# Substitutions in an antibody Fv against UPF0102 protein A2W76_03080

The target is UPF0102 protein A2W76_03080, from unclassified Gammaproteobacteria.

Target sequence: MSNTPGNSYERGQWAEFLALDYLKNNGLELLEHNYLGPGGEIDLIMLDNNVIVFIEVRYRSNNNYAGAIESIDHRKCERIIKTSQRYLQNHRWTSRNICRFDVMTVSGSIDKPGIGWIKNAFQA

Starting Fv, with its heavy chain (HC) and light chain (LC) each numbered sequentially: VH: EVQLVQSGAEVKKPGESLKISCRGSGYSSGFFYNGWVRQMPGKGLEWMGIINLFTSTARYSPSFQGQVTISADKSINTAYLQWSSLKASDTAMYYCARESFPFKGSDERKYYWGQGTLVTVSS VL: DIQMTQSPSSLSASVGDRVTITCRASQSVNIFLNWYQQKPGKTPKLLIYATETLQSGVPSRFSGSGSGTDFTLTISSLQPEDFATYYCQQDRRSQPGSFGQGTKVEIK

In silico complex, binder last:
């Protein structure tokens, strides 16, 4: 089948699915995928009980997910925060929710991926 | 266009086994989850279970746990619903349904339904 | 498991009428409530997901509202093609996607 990832764009998209599936198995529920706003795209927006979680998914070819969190730059965080505010404005039900920003790291090979979940990786 | 194509109608006797299929075609995005829904004659929709097509792990509604087997063959983009021993009460229309997970830059979340497979179990 | 109860089970209405269908969950499903339309002999069609978000291509006369346990589907001005059976469905977390029993909308 042609849905096996082969290049960096396909690997990034595959990483997003792995992160989504991992988070679903941990009880989170998908609100939006690839949400576009004024700061750019948010990879995943999910609900963790009453907390709205804005998620950046990072793919690395090695298993150093600590380096992945250290490499997310301040400007990227600001852009995610900007787009998250648009999401909250567009969805009235969210007025009673708190939110947080997480980073998911997907590392290693396609056959043996490593998954890391950094809750509250940055704050608004 | 993405389409879910189910196997054809089946006429069976009680006690026989059966395996029906749902194959996805059209490849603008990957299918990662496949659900099965039963609709008995003149009745509403009943969720039966779901399978992750990538990991082949299935979860079942409590009413269907142990009653059916949900499986997949990712290499042909196909999910299966299987009975080891059919009962007359298994007579129903069976739908598969999938949520596509589009690649970056694709459209919104999409939900697709197969055309249904009518299963008739009678002596 | 989460039971979904729709009200009414059936209704009769005329073209142009405002139609309201309610759905109640036995426990909170947050905003994870979908609405489907099914015509006889046809596959179900998703109208609304996440309580109020219209699926692409669905006319704006359809709207959804609610949260937690109480949800409403509204058709602001019923059209001839809207005579069908409507189902709510919850898709909360690890709970299976149980459906309401359906509401049949018929020509008066």
């Amino acid at each position: 089948m042609s849905n096996t990832p082969g290049n960096s764009y396909e690997r990034g998209q595959w990483a997003e699915f792995l992160a989504l599936d991992y988070l679903k198995n941990n009880g989170l529920e998908l609100l939006e995928h690839n949400y576009l706003g004024p700061g750019g795209e948010i990879d995943l927006i999910m609900l963790d009980n009453n907390v709205i979680v804005f998620i950046e998914v990072r793919y690395r070819s090695n298993n150093n997910y600590a380096g992945a969190i250290e490499s997310i730059d301040h400007r990227k965080c600001e852009r995610i925060i900007k787009t998250s505010q648009r999401y909250l404005q567009n969805h009235r039900w969210t007025s009673r929710n708190i939110c947080r920003f997480d980073v998911m790291t997907v590392s290693g090979s396609i056959d043996k991926p490593g998954i890391g979940w950094i809750k509250n990786a940055f704050q608004a | 266009e993405v389409q879910l194509v189910q196997s054809g109608a089946e006429v069976k006797k009680p006690g026989e086994s059966l395996k029906i299929s749902c194959r996805g075609s059209g490849y603008s995005s990957g299918f990662f989850y496949n659900g099965w829904v039963r609709q008995m004659p003149g009745k509403g929709l009943e969720w039966m279970g779901i399978i992750n097509l990538f990991t082949s792990t299935a979860r079942y509604s409590p009413s269907f746990q142990g009653q059916v087997t949900i499986s997949a063959d990712k290499s042909i983009n196909t999910a299966y619903l299987q009975w080891s021993s059919l009962k007359a009460s298994d007579t129903a229309m069976y739908y598969c349904a999938r949520e596509s997970f589009p690649f970056k830059g694709s459209d919104e979340r999409k939900y697709y339904w197969g055309q249904g497979t009518l299963v008739t179990v009678s002596s | 498991d989460i039971q979904m109860t729709q009200s009414p089970s059936s209704l009769s209405a005329s073209v142009g009428d405002r139609v309201t269908i309610t759905c109640r969950a036995s426990q909170s499903v947050n905003i994870f409530l979908n609405w489907y339309q099914q015509k006889p002999g046809k596959t179900p069609k998703l109208l609304i997901y996440a309580t109020e978000t219209l699926q692409s291509g669905v006319p704006s006369r359809f709207s959804g509202s609610g949260s937690g346990t109480d949800f409403t589907l509204t058709i602001s001005s019923l059209q001839p093609e809207d005579f069908a059976t409507y189902y709510c469905q919850q898709d909360r977390r690890s709970q299976p996607g149980s459906f309401g029993q359906g509401t049949k909308v018929e020509i008066k």

The structures and binding effects described here may be plausible, but all are computed predictions, not measurements.

## 1. What do HC Y33L and F103G do?

HC Y33 rests on target F17 and hydrogen-bonds to target D21, while HC F103 lies against target Q13. Predicted affinity decreases, so the starting design remains the parent sequence. The leucine only grazes target K24, and the glycine's backbone bonds to target Y9. That bond probably cannot make up for both aromatic side chains.

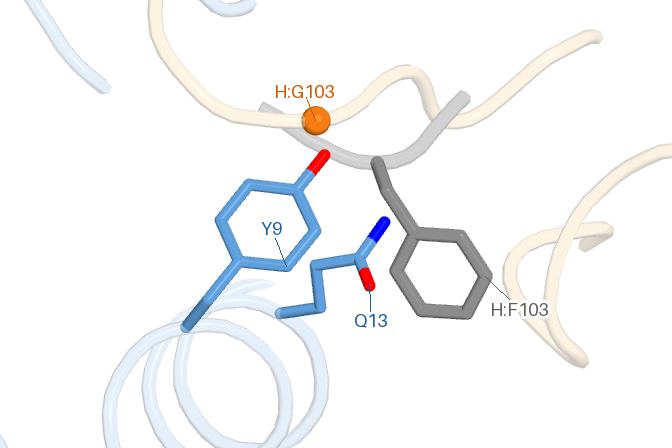
HC F103G with target Y9 and Q13; the old side chain is gray, the new residue orange and the target blue. Here and below, any dashes link polar atoms that lie close in one sampled model; the text follows the consensus of the predictions, so the two can differ.

## 2. How do HC F32L and LC R93T fare?

HC F32 contacts target F17; LC R93 meets target E29 through packing and a backbone hydrogen bond. The pair decreases predicted affinity. The Fv shifts, the leucine meets target L20 and the threonine finds no lasting partner. HC Y33 also lets go of target F17 and D21, which may explain the loss.

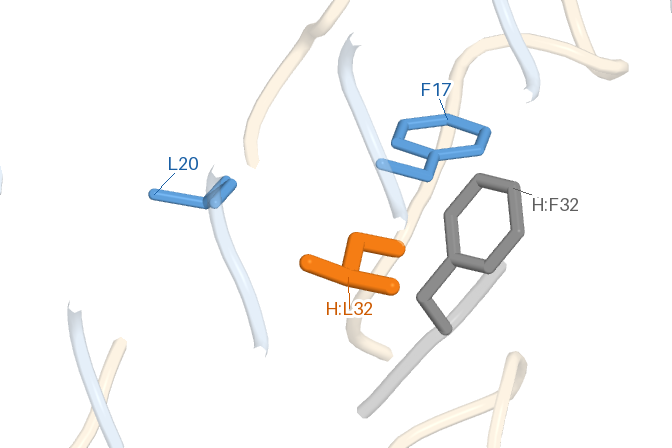
HC F32L with target F17 and L20.

## 3. What follows from HC N52L, HC K104T and LC Y49G?

HC N52 hydrogen-bonds to target D21, HC K104 leans on target E41, and LC Y49 brushes target E32. Predicted affinity decreases sharply, and the Fv cannot be placed reliably. Removing polar partners near these acidic residues is a possible cause.

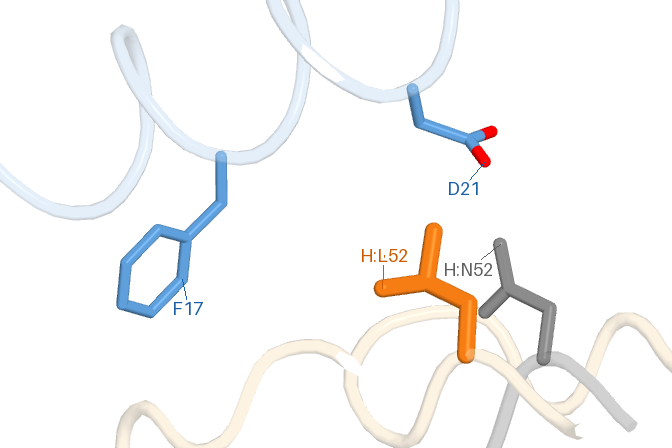
HC N52L with target F17 and D21.

## 4. What about HC P102Y and LC I31L?

HC P102 skims target H33 and N34, and LC I31 sits against target L31 and W93. Here predicted affinity decreases. The leucine keeps both partners and the tyrosine's backbone bonds to target H33, but HC F101 loses target E16. A bulky ring may unsettle this part of CDR-H3.

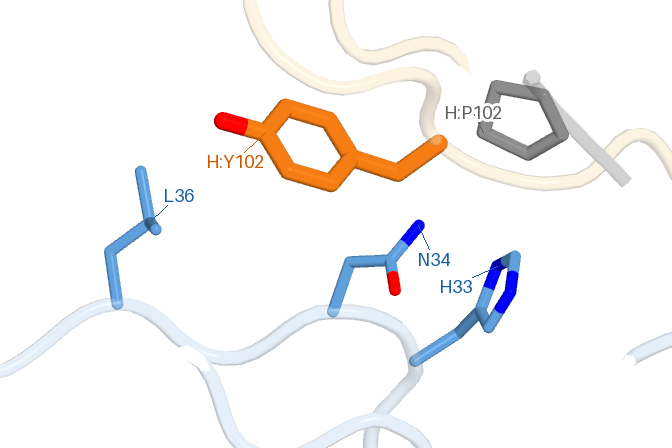
HC P102Y with target H33, N34 and L36.

## 5. How do HC N52D, F101Y and F103Y affect binding?

HC N52 bonds to target D21, HC F101 nestles among target E16, F17, L20 and H33, and HC F103 contacts target Q13. The result is a decrease in predicted affinity. Both tyrosines add contacts, including a hydrogen bond from HC Y101 to target E16. However, the aspartate puts a negative charge beside target D21, and repulsion plausibly outweighs those gains.

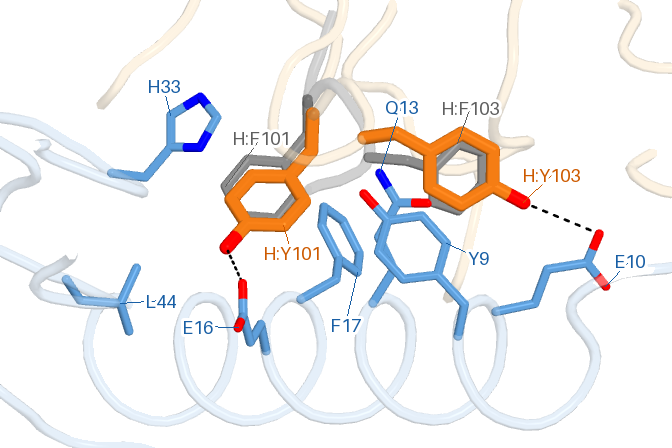
HC F101Y and F103Y with target residues including Y9, Q13, E16 and F17.

## 6. What happens with HC N52F, LC F32N and LC R92K?

HC N52 bonds to target D21, LC F32 covers target E29, L31 and L47, and LC R92 forms a salt bridge with target E29. Predicted affinity decreases greatly. No dependable binding orientation emerges, perhaps because a hydrogen bond, aromatic packing and a charge pair are disturbed at once.

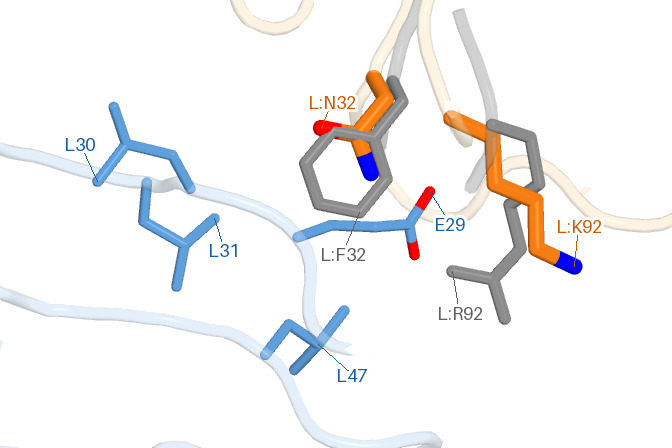
LC F32N and R92K, overlaid on the parent's pose, with target E29, L31 and L47.

## 7. Do HC E108D and LC I31V make a difference?

HC E108 has no stable contact, while LC I31 touches target L31 and W93. Predicted affinity increases, and this variant becomes the parent sequence. The valine keeps only target W93, and the aspartate lies near the like-charged target E32, so the contacts do not explain the gain.

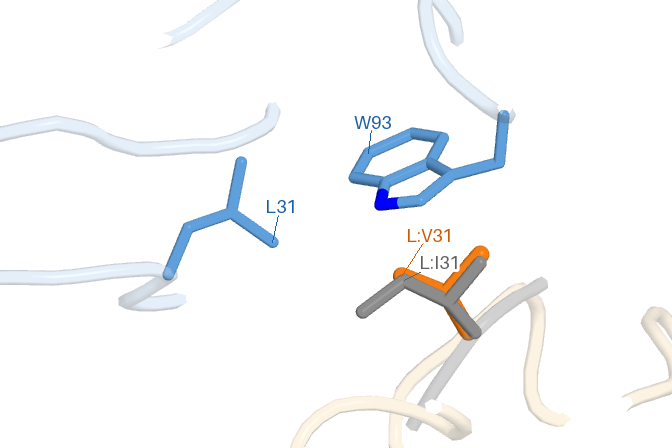
LC I31V with target L31 and W93.

## 8. What comes of HC G30I, Y33K and K104R?

HC G30 has no steady partner, HC Y33 engages target F17, D21 and K24, and HC K104 now forms a salt bridge with target E41. Together the substitutions decrease predicted affinity. The isoleucine stays unengaged, while the arginine bridges to target E16, E41 and D43. These salt bridges apparently cannot offset losing the tyrosine's contacts and placing a positive lysine beside target K24.

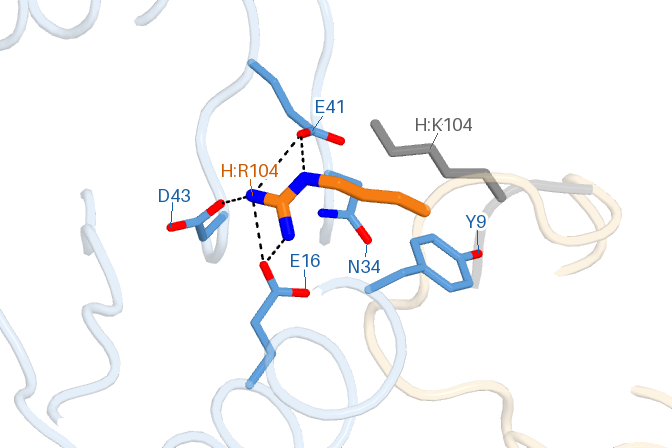
HC K104R with target Y9, E16, N34, E41 and D43.

## 9. How does the Fv respond to HC F54Y and LC R92S?

HC F54 lies on target W14, F17 and L18, and LC R92 pairs with target E29. Predicted affinity decreases. The tyrosine trades target W14 for packing and a hydrogen bond at target I110, while the serine hardly reaches target E29. The missing salt bridge is a likely cost.

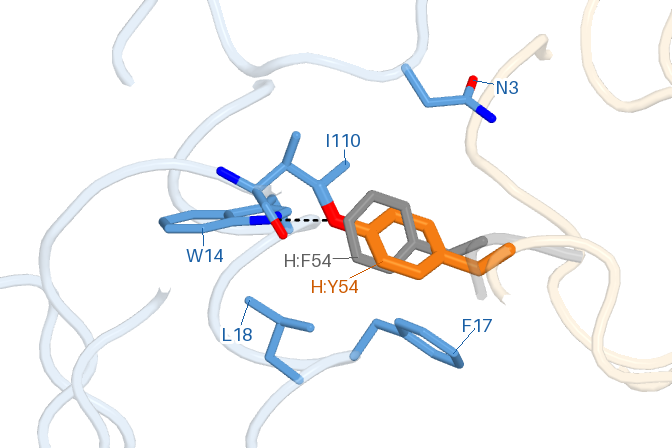
HC F54Y with target residues including W14, F17, L18 and I110.

## 10. What is the effect of HC F32H and F103E?

In the current parent sequence, HC F32 only grazes target F17, as HC F103 does target Q13 and N34. Predicted affinity is essentially unchanged, and neither substitution is kept. The histidine stays marginal and the glutamate's backbone bonds to target N34. Neither phenylalanine seems to contribute much here.

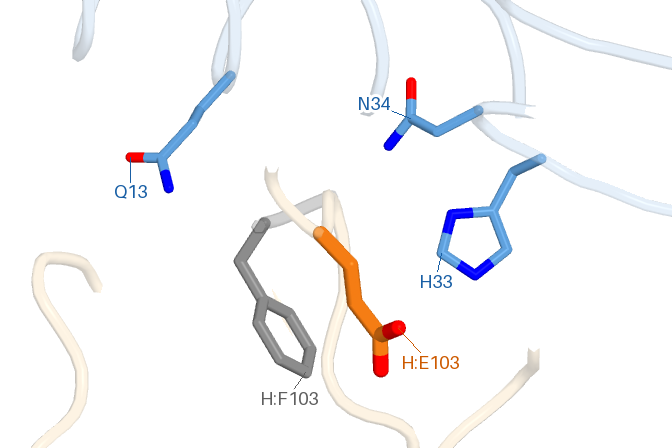
HC F103E with target Q13, H33 and N34.

## 11. Where do HC S28N, HC P102G and LC R93W lead?

HC S28 brushes target Y9, HC P102 contacts target Q13, and LC R93 touches target K24 while its backbone bonds to target E29. With these, predicted affinity increases, and all three enter the parent sequence. The tryptophan retains the arginine's contacts and adds packing against target E29. The asparagine is unengaged and the glycine makes only glancing contacts. The broad ring, a more flexible CDR-H3 or both could be responsible.

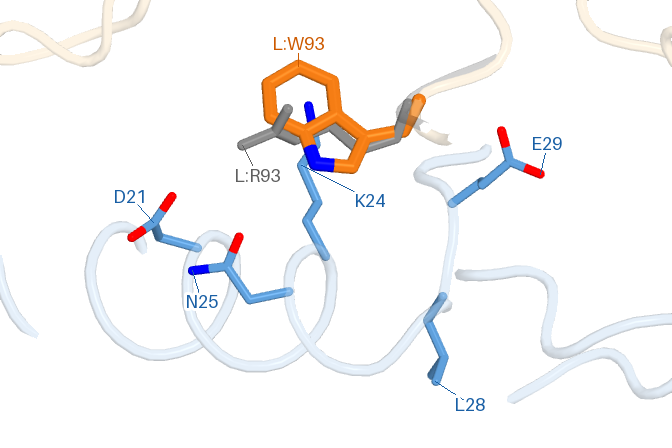
LC R93W with target residues including K24 and E29.

## 12. What do HC N52L and LC W93L bring?

HC N52 touches target F17 and bonds to target D21; LC W93 spans target K24 and E29. A large decrease in predicted affinity follows. HC L52 cannot make the side-chain hydrogen bond, and LC L93 keeps only the backbone bond to target E29. Leucine seems to lack the polarity for one site and the breadth for the other.

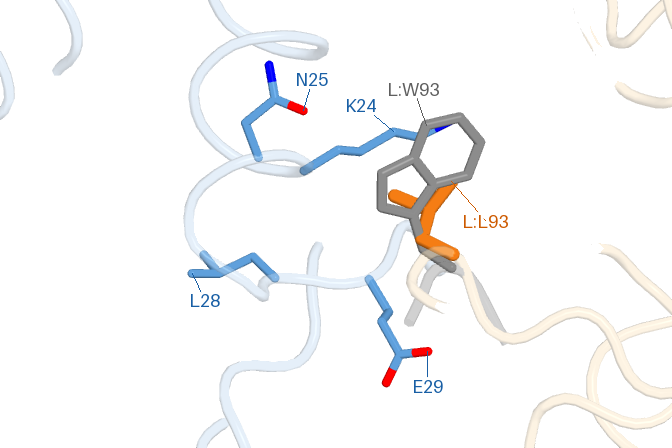
LC W93L with target K24, N25, L28 and E29.

## 13. How do HC Y27S, Y33F and F101D play out?

HC Y27 skims target Y9, HC Y33 engages target F17, D21 and K24, and HC F101 sits among target E16, F17, L20, H33 and L44. Predicted affinity decreases steeply, leaving no trustworthy pose. Likely causes are the lost tyrosine hydroxyl and a negative charge in a largely hydrophobic site next to target E16.

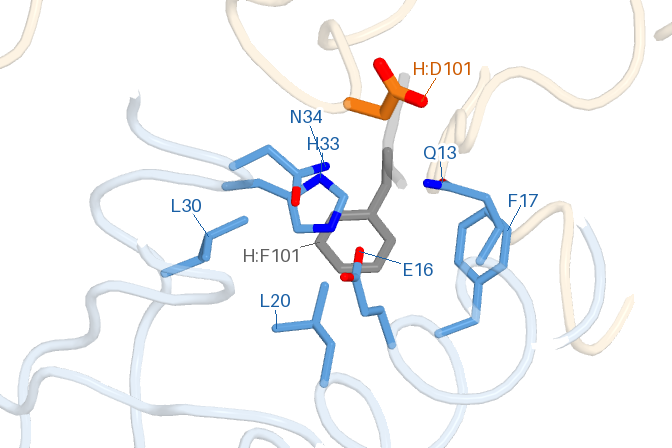
HC F101D with target residues including E16, F17, L20 and H33.

## 14. What changes with HC G102Q and LC R92Y?

HC G102 lightly touches target Q13, E16, H33 and N34, and LC R92 makes its salt bridge with target E29. This variant decreases predicted affinity markedly. The glutamine's backbone bonds to target N34, and the tyrosine rests on target E29 without a charge to pair with it. Packing alone may be insufficient there.

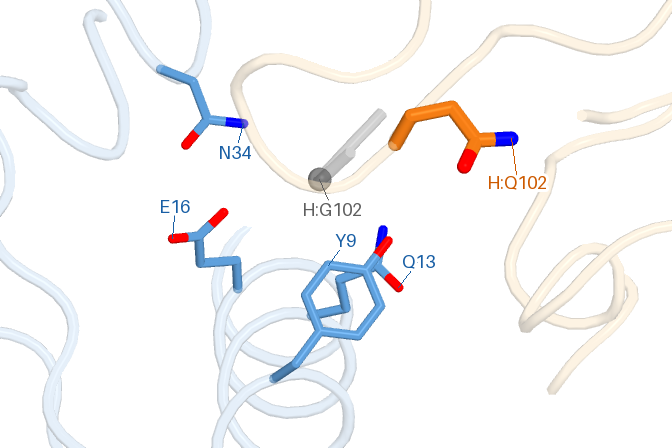
HC G102Q with target Y9, Q13, E16 and N34.

## 15. And HC G102S with LC R92N?

The same loosely contacting glycine and salt-bridging arginine are replaced. Predicted affinity again decreases by a wide margin. The serine's backbone bonds to target H33 and N34, but the asparagine scarcely meets target E29, and HC K104 loses its bridge to target E41. Lost charge pairing, reduced loop freedom or both may account for this.

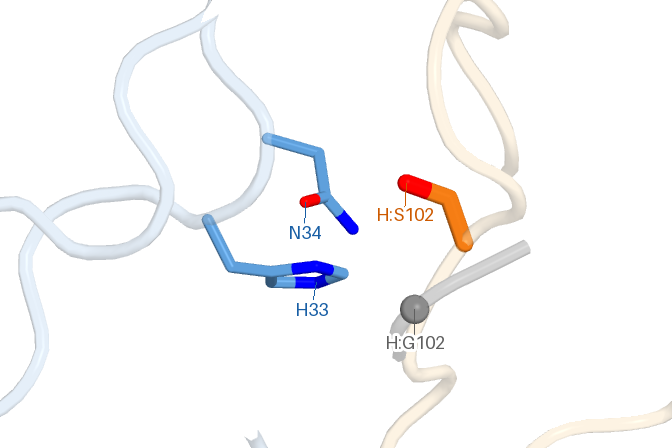
HC G102S with target H33 and N34, the parent overlaid on the variant's pose.

## 16. What results from HC F32H and D107G?

HC F32 now rests on target F17, and HC D107 has no consistent partner. Predicted affinity increases, and both substitutions are kept. The histidine only brushes target F17, while the glycine forms a backbone-to-backbone hydrogen bond with target N34. HC F31, E99 and R109 gain contacts with target F17, H33 and L30 respectively, although HC K104 loses its salt bridge. Glycine may let CDR-H3 settle along the target strand, but neither substitution is tested alone.

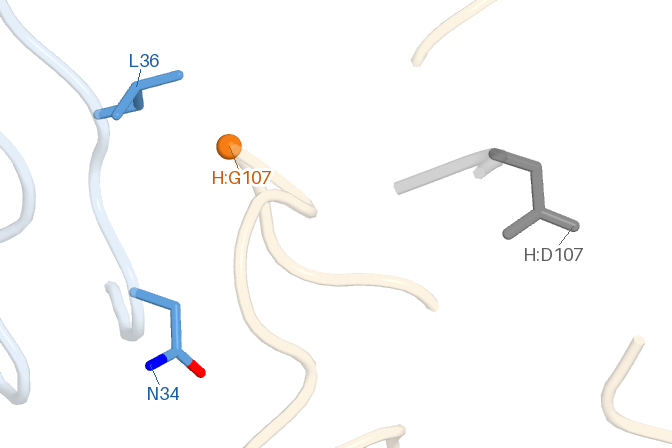
HC D107G with target N34 and L36, the parent overlaid on the variant's pose.

## What does this target want from a binder?

Variant 16 is the best design, with predicted affinity far above the start. It carries HC S28N, F32H, P102G, D107G and E108D, plus LC I31V and R93W.

Final sequence: VH: EVQLVQSGAEVKKPGESLKISCRGSGYNSGFHYNGWVRQMPGKGLEWMGIINLFTSTARYSPSFQGQVTISADKSINTAYLQWSSLKASDTAMYYCARESFGFKGSGDRKYYWGQGTLVTVSS VL: DIQMTQSPSSLSASVGDRVTITCRASQSVNVFLNWYQQKPGKTPKLLIYATETLQSGVPSRFSGSGSGTDFTLTISSLQPEDFATYYCQQDRWSQPGSFGQGTKVEIK

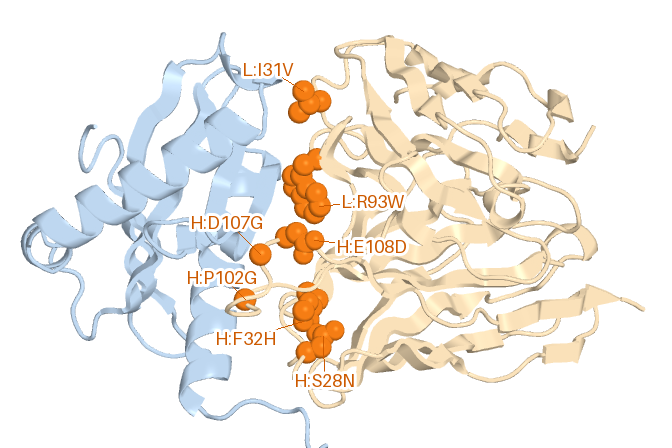
The final complex, with the target pale blue, the Fv pale orange and side chains that differ from the start as orange spheres.

The predictions favor aromatic rings at HC 31, 33, 54 and 101 against the target helix around F17, with HC Y33 and N52 hydrogen-bonding to target D21. Around target E29, they favor LC F32 and W93 for packing and LC R92 for a salt bridge. In CDR-H3, they favor glycines at HC 102 and 107, with HC E99, G107 and R109 bonding along the target strand from L30 to N34.

Because substitutions always come in groups, individual preferences are inferences. Still, every variant that replaces HC Y33, HC N52, HC F101 or LC R92 decreases predicted affinity, even when it gains contacts elsewhere. The predictions also argue against a negative charge beside target D21 or a positive one at HC 33, next to target K24.